# Nanobody Replacements Against a DM13 Domain-Containing Protein

The target is a DM13 domain-containing protein from Rhabditida, possibly one domain of it: MGIQKYLTAIPLNSTLAPQPFCCITNPGSPWRGVIGKHYEAATEPIEVLDAKTILLPGFRFKGTQPPDGWIYTGKGAINQNTGKKAMVLGRDEPGHHCALHEDYDGSKDLVARLADDQTIYDIDFISIFCYQYDVNFGHISFQLDPENNPVPAFIPPVSSRPLPKIQPGPHC

The binder is a nanobody, numbered sequentially along the chain, and its starting sequence is: QVQLVESGGGLVQAEGSLRLSCLVSGDLLSTNHFGWYRQAPGKQREFVARINPRDIIFYADSVRGRFTISKDNSKKTLYLQMGSLQPEDTAVYYCRLIGIDGYWGQGTQVTVSS

Backbone model:
């Protein structure tokens, strides 16, 4: 039940306000999100859930094959110096944040939380990234600003229950 | 407990129409992301259509213009109206609750004869 509350947190009276920005799509394939070059990295269209939270539906990645893989967010060129590793809710914790070492076949969705010093307005890429070797497995680019692209307000979890774990657990 | 029950599949001739339904337990439909997916024999499951709580809709290119996703919150039912059906649309169609702890329905078979 925690995931439903988290994913459904939307402002009251939204009919009187500008529609919040929803979704980051691939310019060449608007029914897709990330179309990756390596290890089958891919998503469906990415949804912005709030200023620090993104939904990566239908996540695909052959995480057992490369040395590491991360949900990696930043600005500018995509390399080891330009981004941060986002946490996957229900999987990662502040003291236990590990690379994606399992295969994802599109049957699961990931919900990623941006690093403490990032919001969706501070980044212009989301990448599935090999940090160890500085390799971009696939990415999507965008640029949002608060005036033209408002997003839903951040709504922290209202329940003391932990988020359900998704499998597999983090591998460090 | 999440329950998603698909119905409305069957055999139809090419260029025909079918309407799939997915009965959704509780208050989940109005507040969550839902979609339709399909899997043809020997192929990977593929995205068909998705609707979010604000009624923002995405379609796969292969079905855009032919299929319509919709929902009726009072009937707790997600729909897929399928028109201009072709043999390549033959698959098991699944209703899905999208998210961290997502859920797949049991599927309903759609067979399009030439």
């Amino acid at each position: 039940m925690g995931i439903q509350k988290y994913l459904t947190a939307i402002p009251l009276n939204s009919t009187l306000a500008p529609q919040p920005f929803c979704c980051i799509t691939n310019p060449g394939s608007p029914w897709r999100g990330v179309i990756g070059k390596h290890y089958e990295a891919a998503t469906e269209p990415i949804e912005v859930l709030d200023a620090k939270t993104i939904l990566l539906p239908g996540f695909r990645f052959k995480g057992t094959q490369p040395p590491d893989g991360w949900i990696y967010t930043g600005k500018g060129a995509i390399n080891q110096n330009t981004g941060k590793k986002a946490m996957v809710l229900g999987r990662d914790e502040p003291g236990h944040h590990c690379a994606l070492h399992e295969d994802y076949d599109g049957s699961k969705d990931l919900v990623a939380r941006l690093a403490d010093d990032q919001t969706i307005y501070d980044i212009d890429f989301i990448s599935i990234f090999c940090y160890q070797y500085d390799v971009n497995f696939g990415h999507i680019s965008f640029q949002l600003d608060p005036e033209n692209n408002p997003v839903p307000a951040f709504i922290p979890p209202v329940s003391s229950r932990p988020l359900p774990k998704i499998q597999p657990g983090p591998h460090c | 407990q999440v329950q998603l029950v698909e119905s409305g599949g069957g055999l139809v001739q090419a260029e025909g129409s079918l309407r799939l339904s997915c009965l959704v337990s509780g208050d989940l439909l109005s507040t969550n992301h839902f979609g339709w997916y399909r899997q043809a024999p020997g192929k990977q499951r593929e995205f068909v259509a998705r609707i979010n709580p604000r009624d923002i809709i995405f379609y796969a290119d292969s079905v855009r213009g032919r299929f319509t996703i919709s929902k009726d919150n009072s009937k707790k039912t997600l729909y897929l109206q399928m028109g201009s059906l072709q043999p390549e649309d033959t698959a098991v169609y699944y209703c899905r609750l999208i998210g961290i702890d997502g859920y797949w329905g049991q599927g309903t078979q759609v067979t399009v004869s030439s």

Every structure, contact and change in affinity described here is computed from models, not measured, so take each as a prediction.

1. What happens when the starting design, which is the first running best, takes L97F + G99S in CDR3? Predicted affinity is far lower, and the starting design stays in place. Before the change, Leu97 only grazes the target's Gln4, while the backbone of Gly99 hydrogen-bonds the target's Asp109. With both replacements, the model settles on no reliable placement, so the new contacts can't be read. One possible reason is that Phe97 is too bulky for its surroundings, but the pair can't be separated.

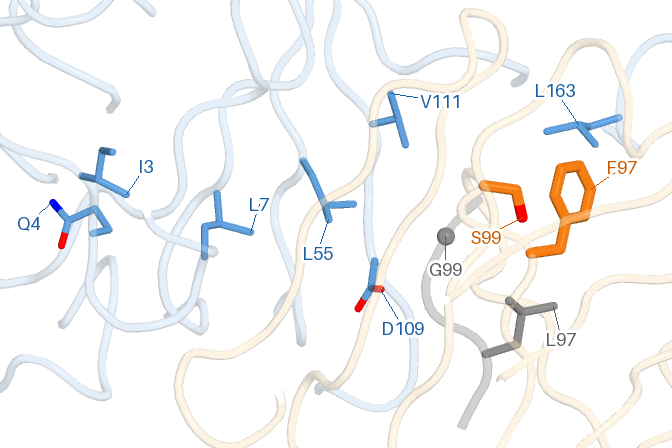
Close-up of L97F + G99S near the target's Gln4, Leu55 and Asp109, with the old side chains gray, the new ones orange and the target's residues blue. Throughout, dashed lines are the polar contacts of just the one model drawn; the description keeps to bonds found in a majority of the models.

2. How does the starting design respond to T31Y in CDR1, I56L in CDR2 and I100Y in CDR3, all made together? This candidate's predicted affinity is far lower, so it is set aside. In the starting design, Thr31 lightly meets the target's Thr8, Ile56 packs against Cys22, and Ile100 rests on the target's apolar Leu89, Val111 and Ile166. The variant has no dependable pose. Tyrosine's size and polar hydroxyl may suit that apolar patch poorly, though any of the three replacements could be responsible.

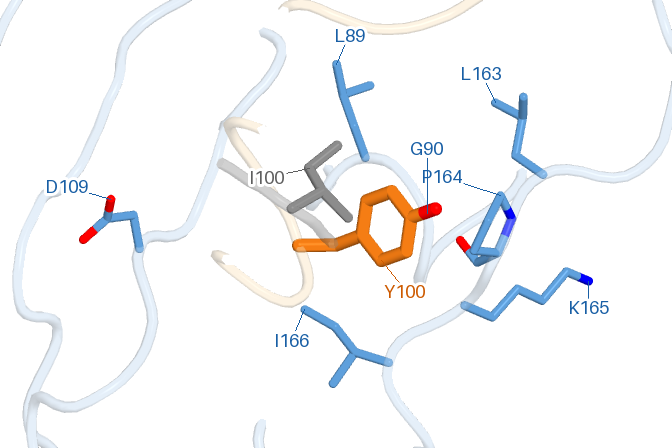
Close-up of I100Y near the target's Leu89, Asp109 and Ile166.

3. What do H33R in CDR1 and I98V in CDR3 do as a pair? Predicted affinity is higher, and this candidate becomes the running best. His33 hydrogen-bonds the target's Glu47 and packs on Glu47 and Leu55; Arg33 keeps the packing on Glu47 and forms a salt bridge with it. Val98 has less to hold than Ile98 did, trading packing on Leu55 and Asp109 for light contact with Pro57 and Asp109. The binder also shifts its position. A likely benefit is the positive charge of Arg33 facing the acidic Glu47, but I98V isn't tested alone.

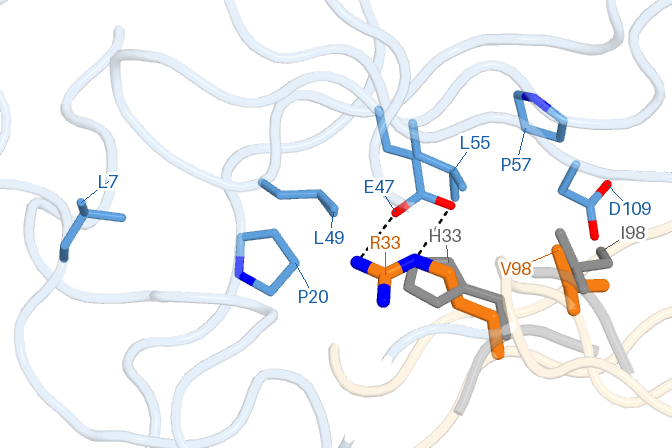
Close-up of H33R + I98V near the target's Glu47, Leu55, Pro57 and Asp109.

4. Within CDR2, what is the effect of R54Q + F58L? The predicted affinity is higher again, and the running best now carries both. Arg54 packs on the target's Gln19; Gln54 does the same and adds a hydrogen bond to it. Phe58 packs on the target's Cys22, Cys23 and Pro45, and the smaller Leu58 keeps the last two. Elsewhere, the binder's Gln44 gains packing on the target's Arg60. Leucine is probably apolar enough to hold this spot with less bulk, but the contacts don't show which replacement matters more.

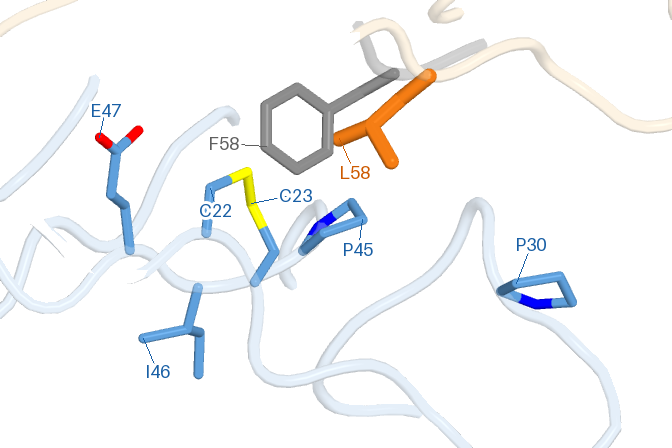
Close-up of F58L near the target's Cys22, Cys23 and Pro45.

5. Suppose the running best takes I56A + Y59S in CDR2 and G99L in CDR3: where does it end up? It falls well behind, with predicted affinity far lower, and is not kept. Ala56 loses the packing on the target's Cys22, which Leu58 picks up instead. Position 59 touches the target's Trp31 only lightly before and after. Leu99 retains the backbone hydrogen bond to Asp109 and adds packing on Val111, yet the neighbouring Ile100 loses both Leu89 and Val111. Leu99 may be crowding Ile100 out, though the other replacements could also contribute.

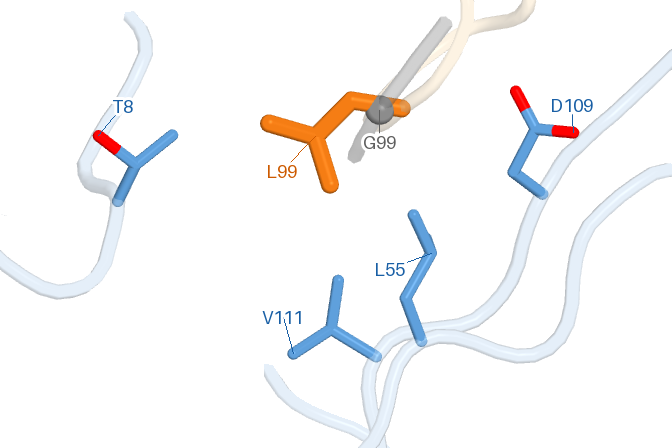
Close-up of G99L near the target's Leu55, Asp109 and Val111.

6. And if R33T in CDR1 is joined by Y59T in CDR2? Predicted affinity is far lower, leaving the running best unchanged. Arg33 had packed on the target's Glu47 and paired with it in a salt bridge; Thr33 merely grazes it. Position 59 again has only slight contact with Trp31, and the whole pose moves. Threonine carries no charge to answer Glu47, which is a plausible cause, but Y59T was changed at the same time.

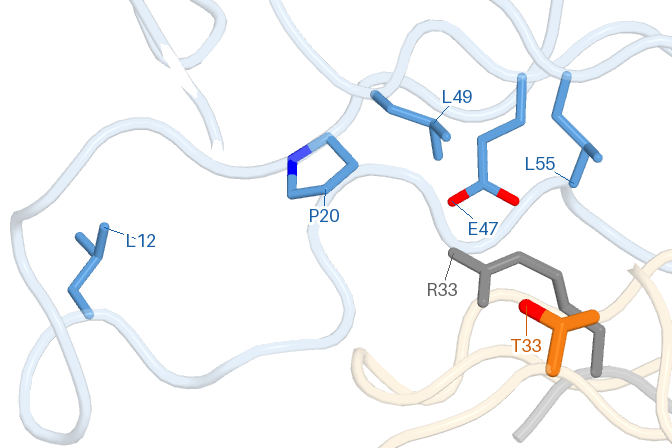
Close-up of R33T near the target's Glu47, Leu49 and Leu55.

7. What follows from combining R50Q + L58I in CDR2 with I100V in CDR3? The candidate is rejected, its predicted affinity far lower. Arg50 makes a salt bridge with the target's Glu44, hydrogen-bonds the backbone of Pro45 and packs on Pro57. Leu58 packs on Cys23 and Pro45, and Ile100 on Leu89 and Val111. No trustworthy pose is found for the variant. Uncharged glutamine can't replace the salt bridge to Glu44, which may weigh heavily here, although three positions changed at once.

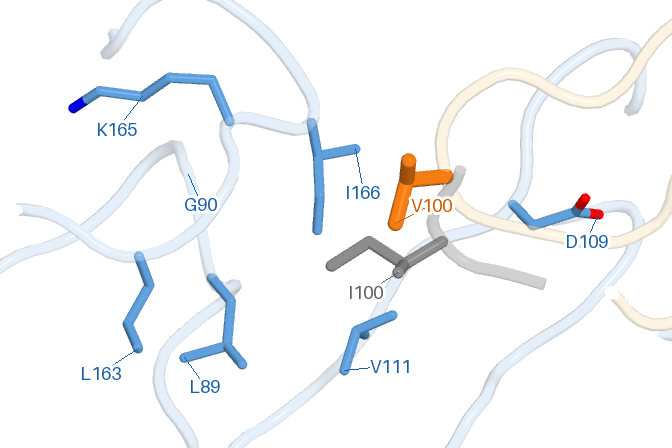
Close-up of I100V near the target's Leu89, Val111 and Ile166.

8. Can the running best accept Y59M in CDR2 along with L97P in CDR3? Not according to the model: predicted affinity is far lower, and the earlier design stands. The replaced positions themselves look little altered, with residue 59 still lightly touching the target's Trp31 and residue 97 its Asp109. The changes lie elsewhere. As the pose shifts, Gln44 loses its packing on Arg60, Arg45 its backbone hydrogen bond to Arg60, and Ile56 its packing on Cys22. The contacts don't explain why these two replacements set off that shift.

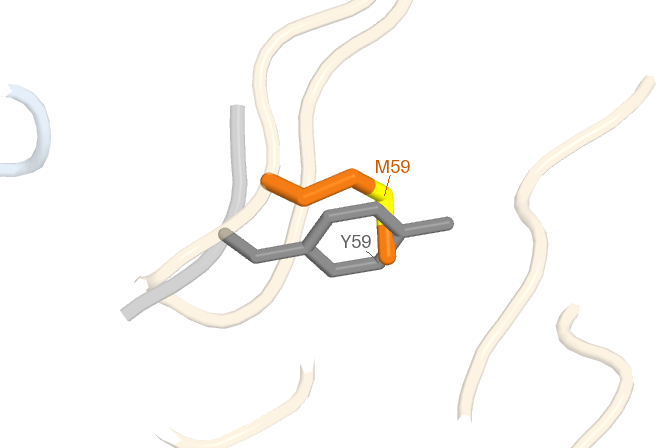
Close-up of Y59M, with no target residue close enough to be drawn.

9. What is the result of S30K in CDR1 with L97I + G99L in CDR3? Predicted affinity is far lower, and none of the three is carried forward. Lys30, like Ser30, has no lasting contact, and residue 97 still only brushes the target's Asp109. Leu99 keeps its backbone hydrogen bond to Asp109 while packing on Leu55, Asp109 and Val111. Val98 gains packing on Leu55 and Asp109, and the binder's Asp101 on Lys108. Against this, Gln54 loses its hydrogen bond and packing on Gln19, and Ile100 leaves Leu89. The added apolar contact apparently fails to repay those losses.

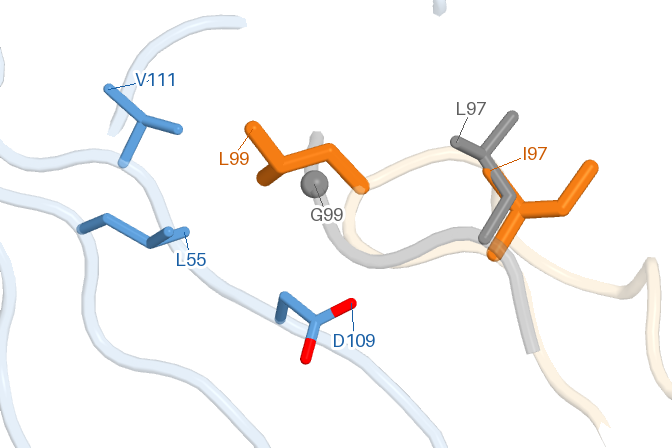
Close-up of L97I + G99L near the target's Leu55, Asp109 and Val111.

10. Where does Y59R in CDR2 with R96G + D101S in CDR3 leave the design? It leaves predicted affinity far lower, so the running best holds. Arg96 had hydrogen-bonded the backbone of the target's Ser107 and formed a salt bridge with Asp109; the binder's Asp101 had packed on Pro164. The model gives no pose firm enough to show what takes their place. Glycine has no side chain with which to pair with Asp109, a reasonable suspect among the three replacements.

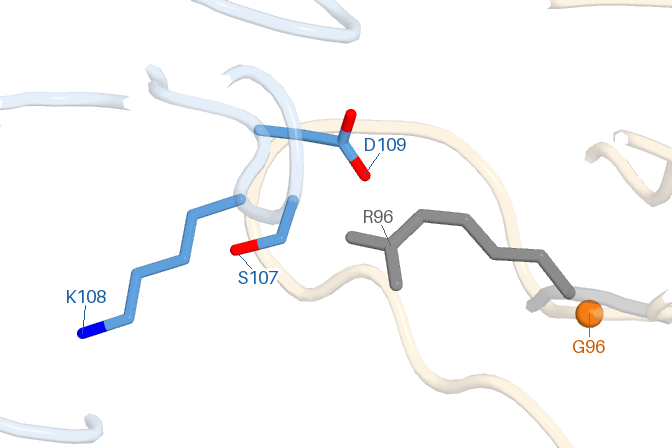
Close-up of R96G, laid onto the earlier design's pose, near the target's Ser107, Lys108 and Asp109.

11. How does V98I + G99F, a pair of neighbours in CDR3, fare? Its predicted affinity is far lower, and it is dropped. Ile98 touches the target's Leu55, Pro57 and Asp109 as lightly as Val98 did. Phe99 preserves the backbone hydrogen bond to Asp109 and packs on Leu49 and Leu55. Meanwhile, Gln44 loses its packing on Arg60, and Ile100 its packing on Leu89. The large aromatic ring may gain local contact at the expense of its surroundings, though V98I came with it.

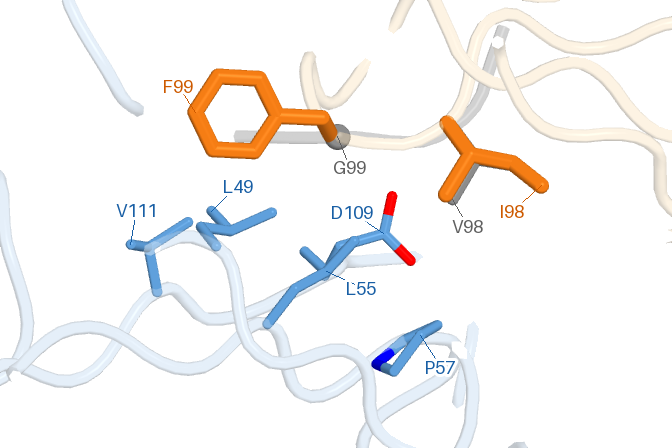
Close-up of V98I + G99F near the target's Leu49, Leu55 and Asp109.

12. What if CDR3 takes R96Y + D101G? Once more predicted affinity is far lower, and the running best is retained. The replaced Arg96 provides the salt bridge to the target's Asp109 and the hydrogen bond to the backbone of Ser107, while Asp101 packs on Pro164. No settled pose emerges for the variant. Tyrosine is uncharged and can't form that salt bridge, which may account for part of the drop; D101G can't be ruled out.

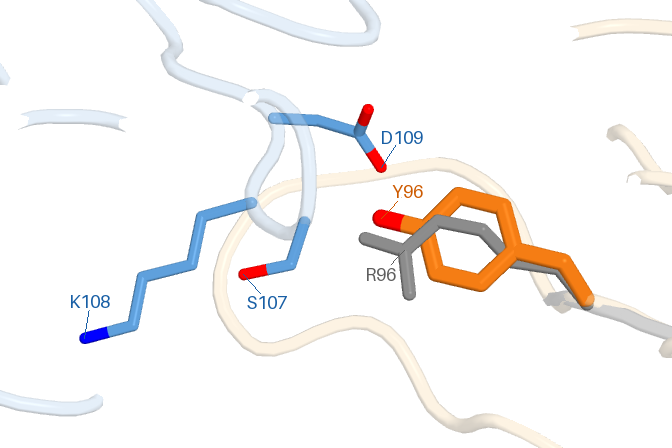
Close-up of R96Y, laid onto the earlier design's pose, near the target's Ser107, Lys108 and Asp109.

13. What changes when L28I in CDR1, Q54R in CDR2 and I100P in CDR3 are made together? Predicted affinity is higher, and all three enter the running best. Ile28 now lightly touches the target's Met1, where Leu28 had no steady contact. Arg54 gives up the hydrogen bond to Gln19 but packs on both Thr15 and Gln19. Pro100 keeps Val111 and exchanges Leu89 for Tyr6, while the binder's Asp101 loses its packing on Pro164. Proline's apolar surface plausibly suits Val111 and the aromatic Tyr6, but no single replacement can claim the gain.

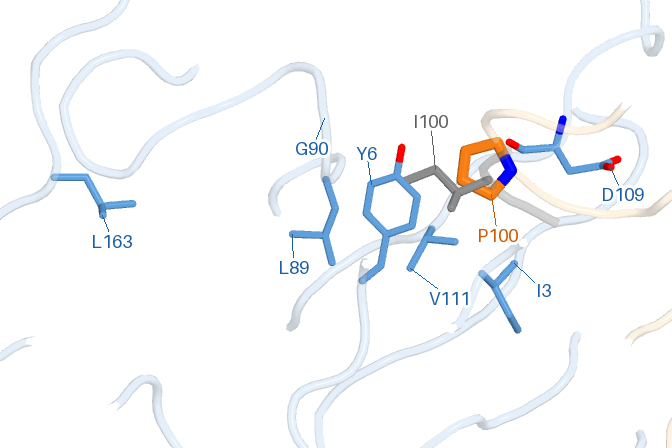
Close-up of I100P near the target's Tyr6, Leu89 and Val111.

14. With R33I in CDR1 and L97I in CDR3, does the updated design gain or lose? It loses: predicted affinity is far lower, and the running best stays. Ile33 packs on the target's Ile3 but gives up the salt bridge and packing on Glu47. Residue 97 still touches Gly2 only lightly, and the binder's Tyr103 gains packing on Met1. An apolar side chain can't answer the charge on Glu47, a likely factor, with L97I as a possible partner in the loss.

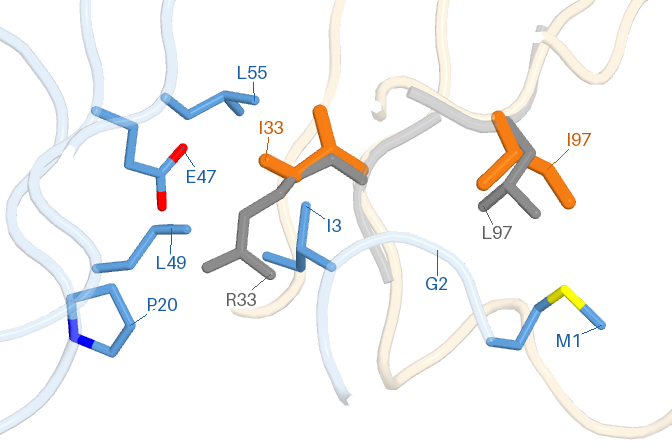
Close-up of R33I + L97I near the target's Gly2, Ile3 and Glu47.

15. What comes of N52H in CDR2 together with R96N in CDR3? Predicted affinity is far lower, so neither is adopted. Asn52 hydrogen-bonds the target's Glu47, and Arg96 holds Asp109 by a salt bridge and the backbone of Ser107 by a hydrogen bond. For the variant, the model offers no pose worth interpreting. Asparagine lacks the charge needed to pair with Asp109, which could matter, but the share owed to His52 is unknown.

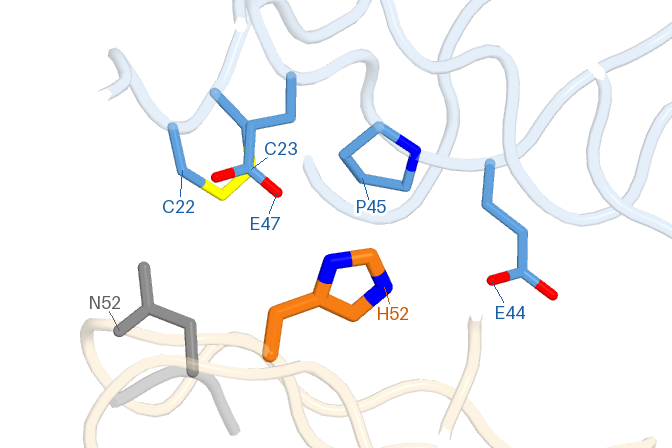
Close-up of N52H near the target's Glu44, Pro45 and Glu47.

16. Does exchanging one basic residue for another, R50K in CDR2, work alongside P100S in CDR3? Predicted affinity is far lower, and the running best is kept. Lys50 maintains the salt bridge with the target's Glu44 but loses the hydrogen bond to the backbone of Pro45 and the packing on Pro57. Ser100 turns from Tyr6 and Val111 to Leu163 and Pro164, and Arg45 loses its backbone hydrogen bond to Arg60. Small, polar serine may be a weak match for apolar neighbours, though both replacements coincide with lost contacts.

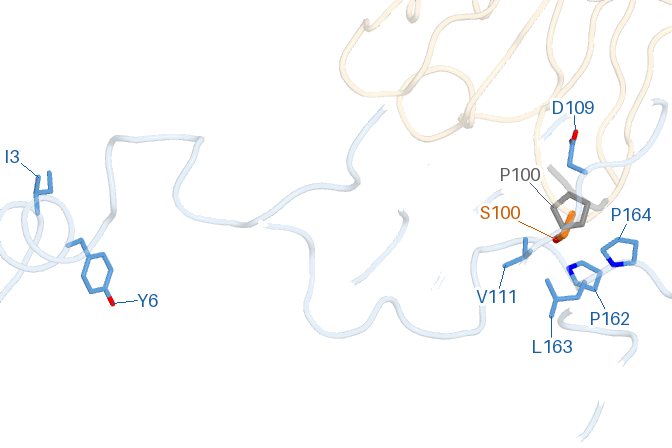
Close-up of P100S near the target's Tyr6, Val111, Leu163 and Pro164.

The best design overall is the one from candidate 13. It differs from the start by L28I, H33R, F58L, I98V and I100P, with position 54 back to arginine, and its predicted affinity is far higher than the starting design's: QVQLVESGGGLVQAEGSLRLSCLVSGDILSTNRFGWYRQAPGKQREFVARINPRDIILYADSVRGRFTISKDNSKKTLYLQMGSLQPEDTAVYYCRLVGPDGYWGQGTQVTVSS

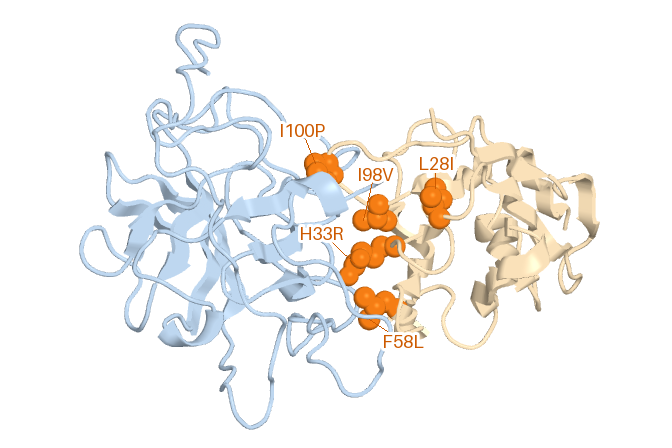
The whole final complex, with the target pale blue, the binder pale orange and the side chains that differ from the start shown as orange spheres.

What does this target want from a binder? Above all, the predictions favor arginines facing its acidic residues: Arg33 to Glu47, Arg50 to Glu44 and Arg96 to Asp109. Every uncharged substitute tried at these positions came with a large predicted loss, as did lysine at 50, though always beside other replacements. Asn52 adds a hydrogen bond to Glu47.

Between these charges, modest apolar side chains are favored: Ile56 on Cys22, Leu58 on Cys23 and Pro45, and Pro100 on Tyr6 and Val111. At position 100, tyrosine, valine and serine all appeared in losing candidates. Position 54 is more tolerant, since both glutamine and arginine occur in improved designs.

Gly99 is best left alone. Serine, leucine and phenylalanine all accompanied large losses, even where the backbone hydrogen bond to Asp109 survived. Changes at Tyr59 and Leu97 also fared badly each time, for reasons their slight contacts don't reveal. The framework contacts to Glu44, Arg60 and Ser107 were never altered directly, so keeping them is the cautious choice. The main things to avoid are removing a paired charge and adding bulk at position 99 merely to gain contact.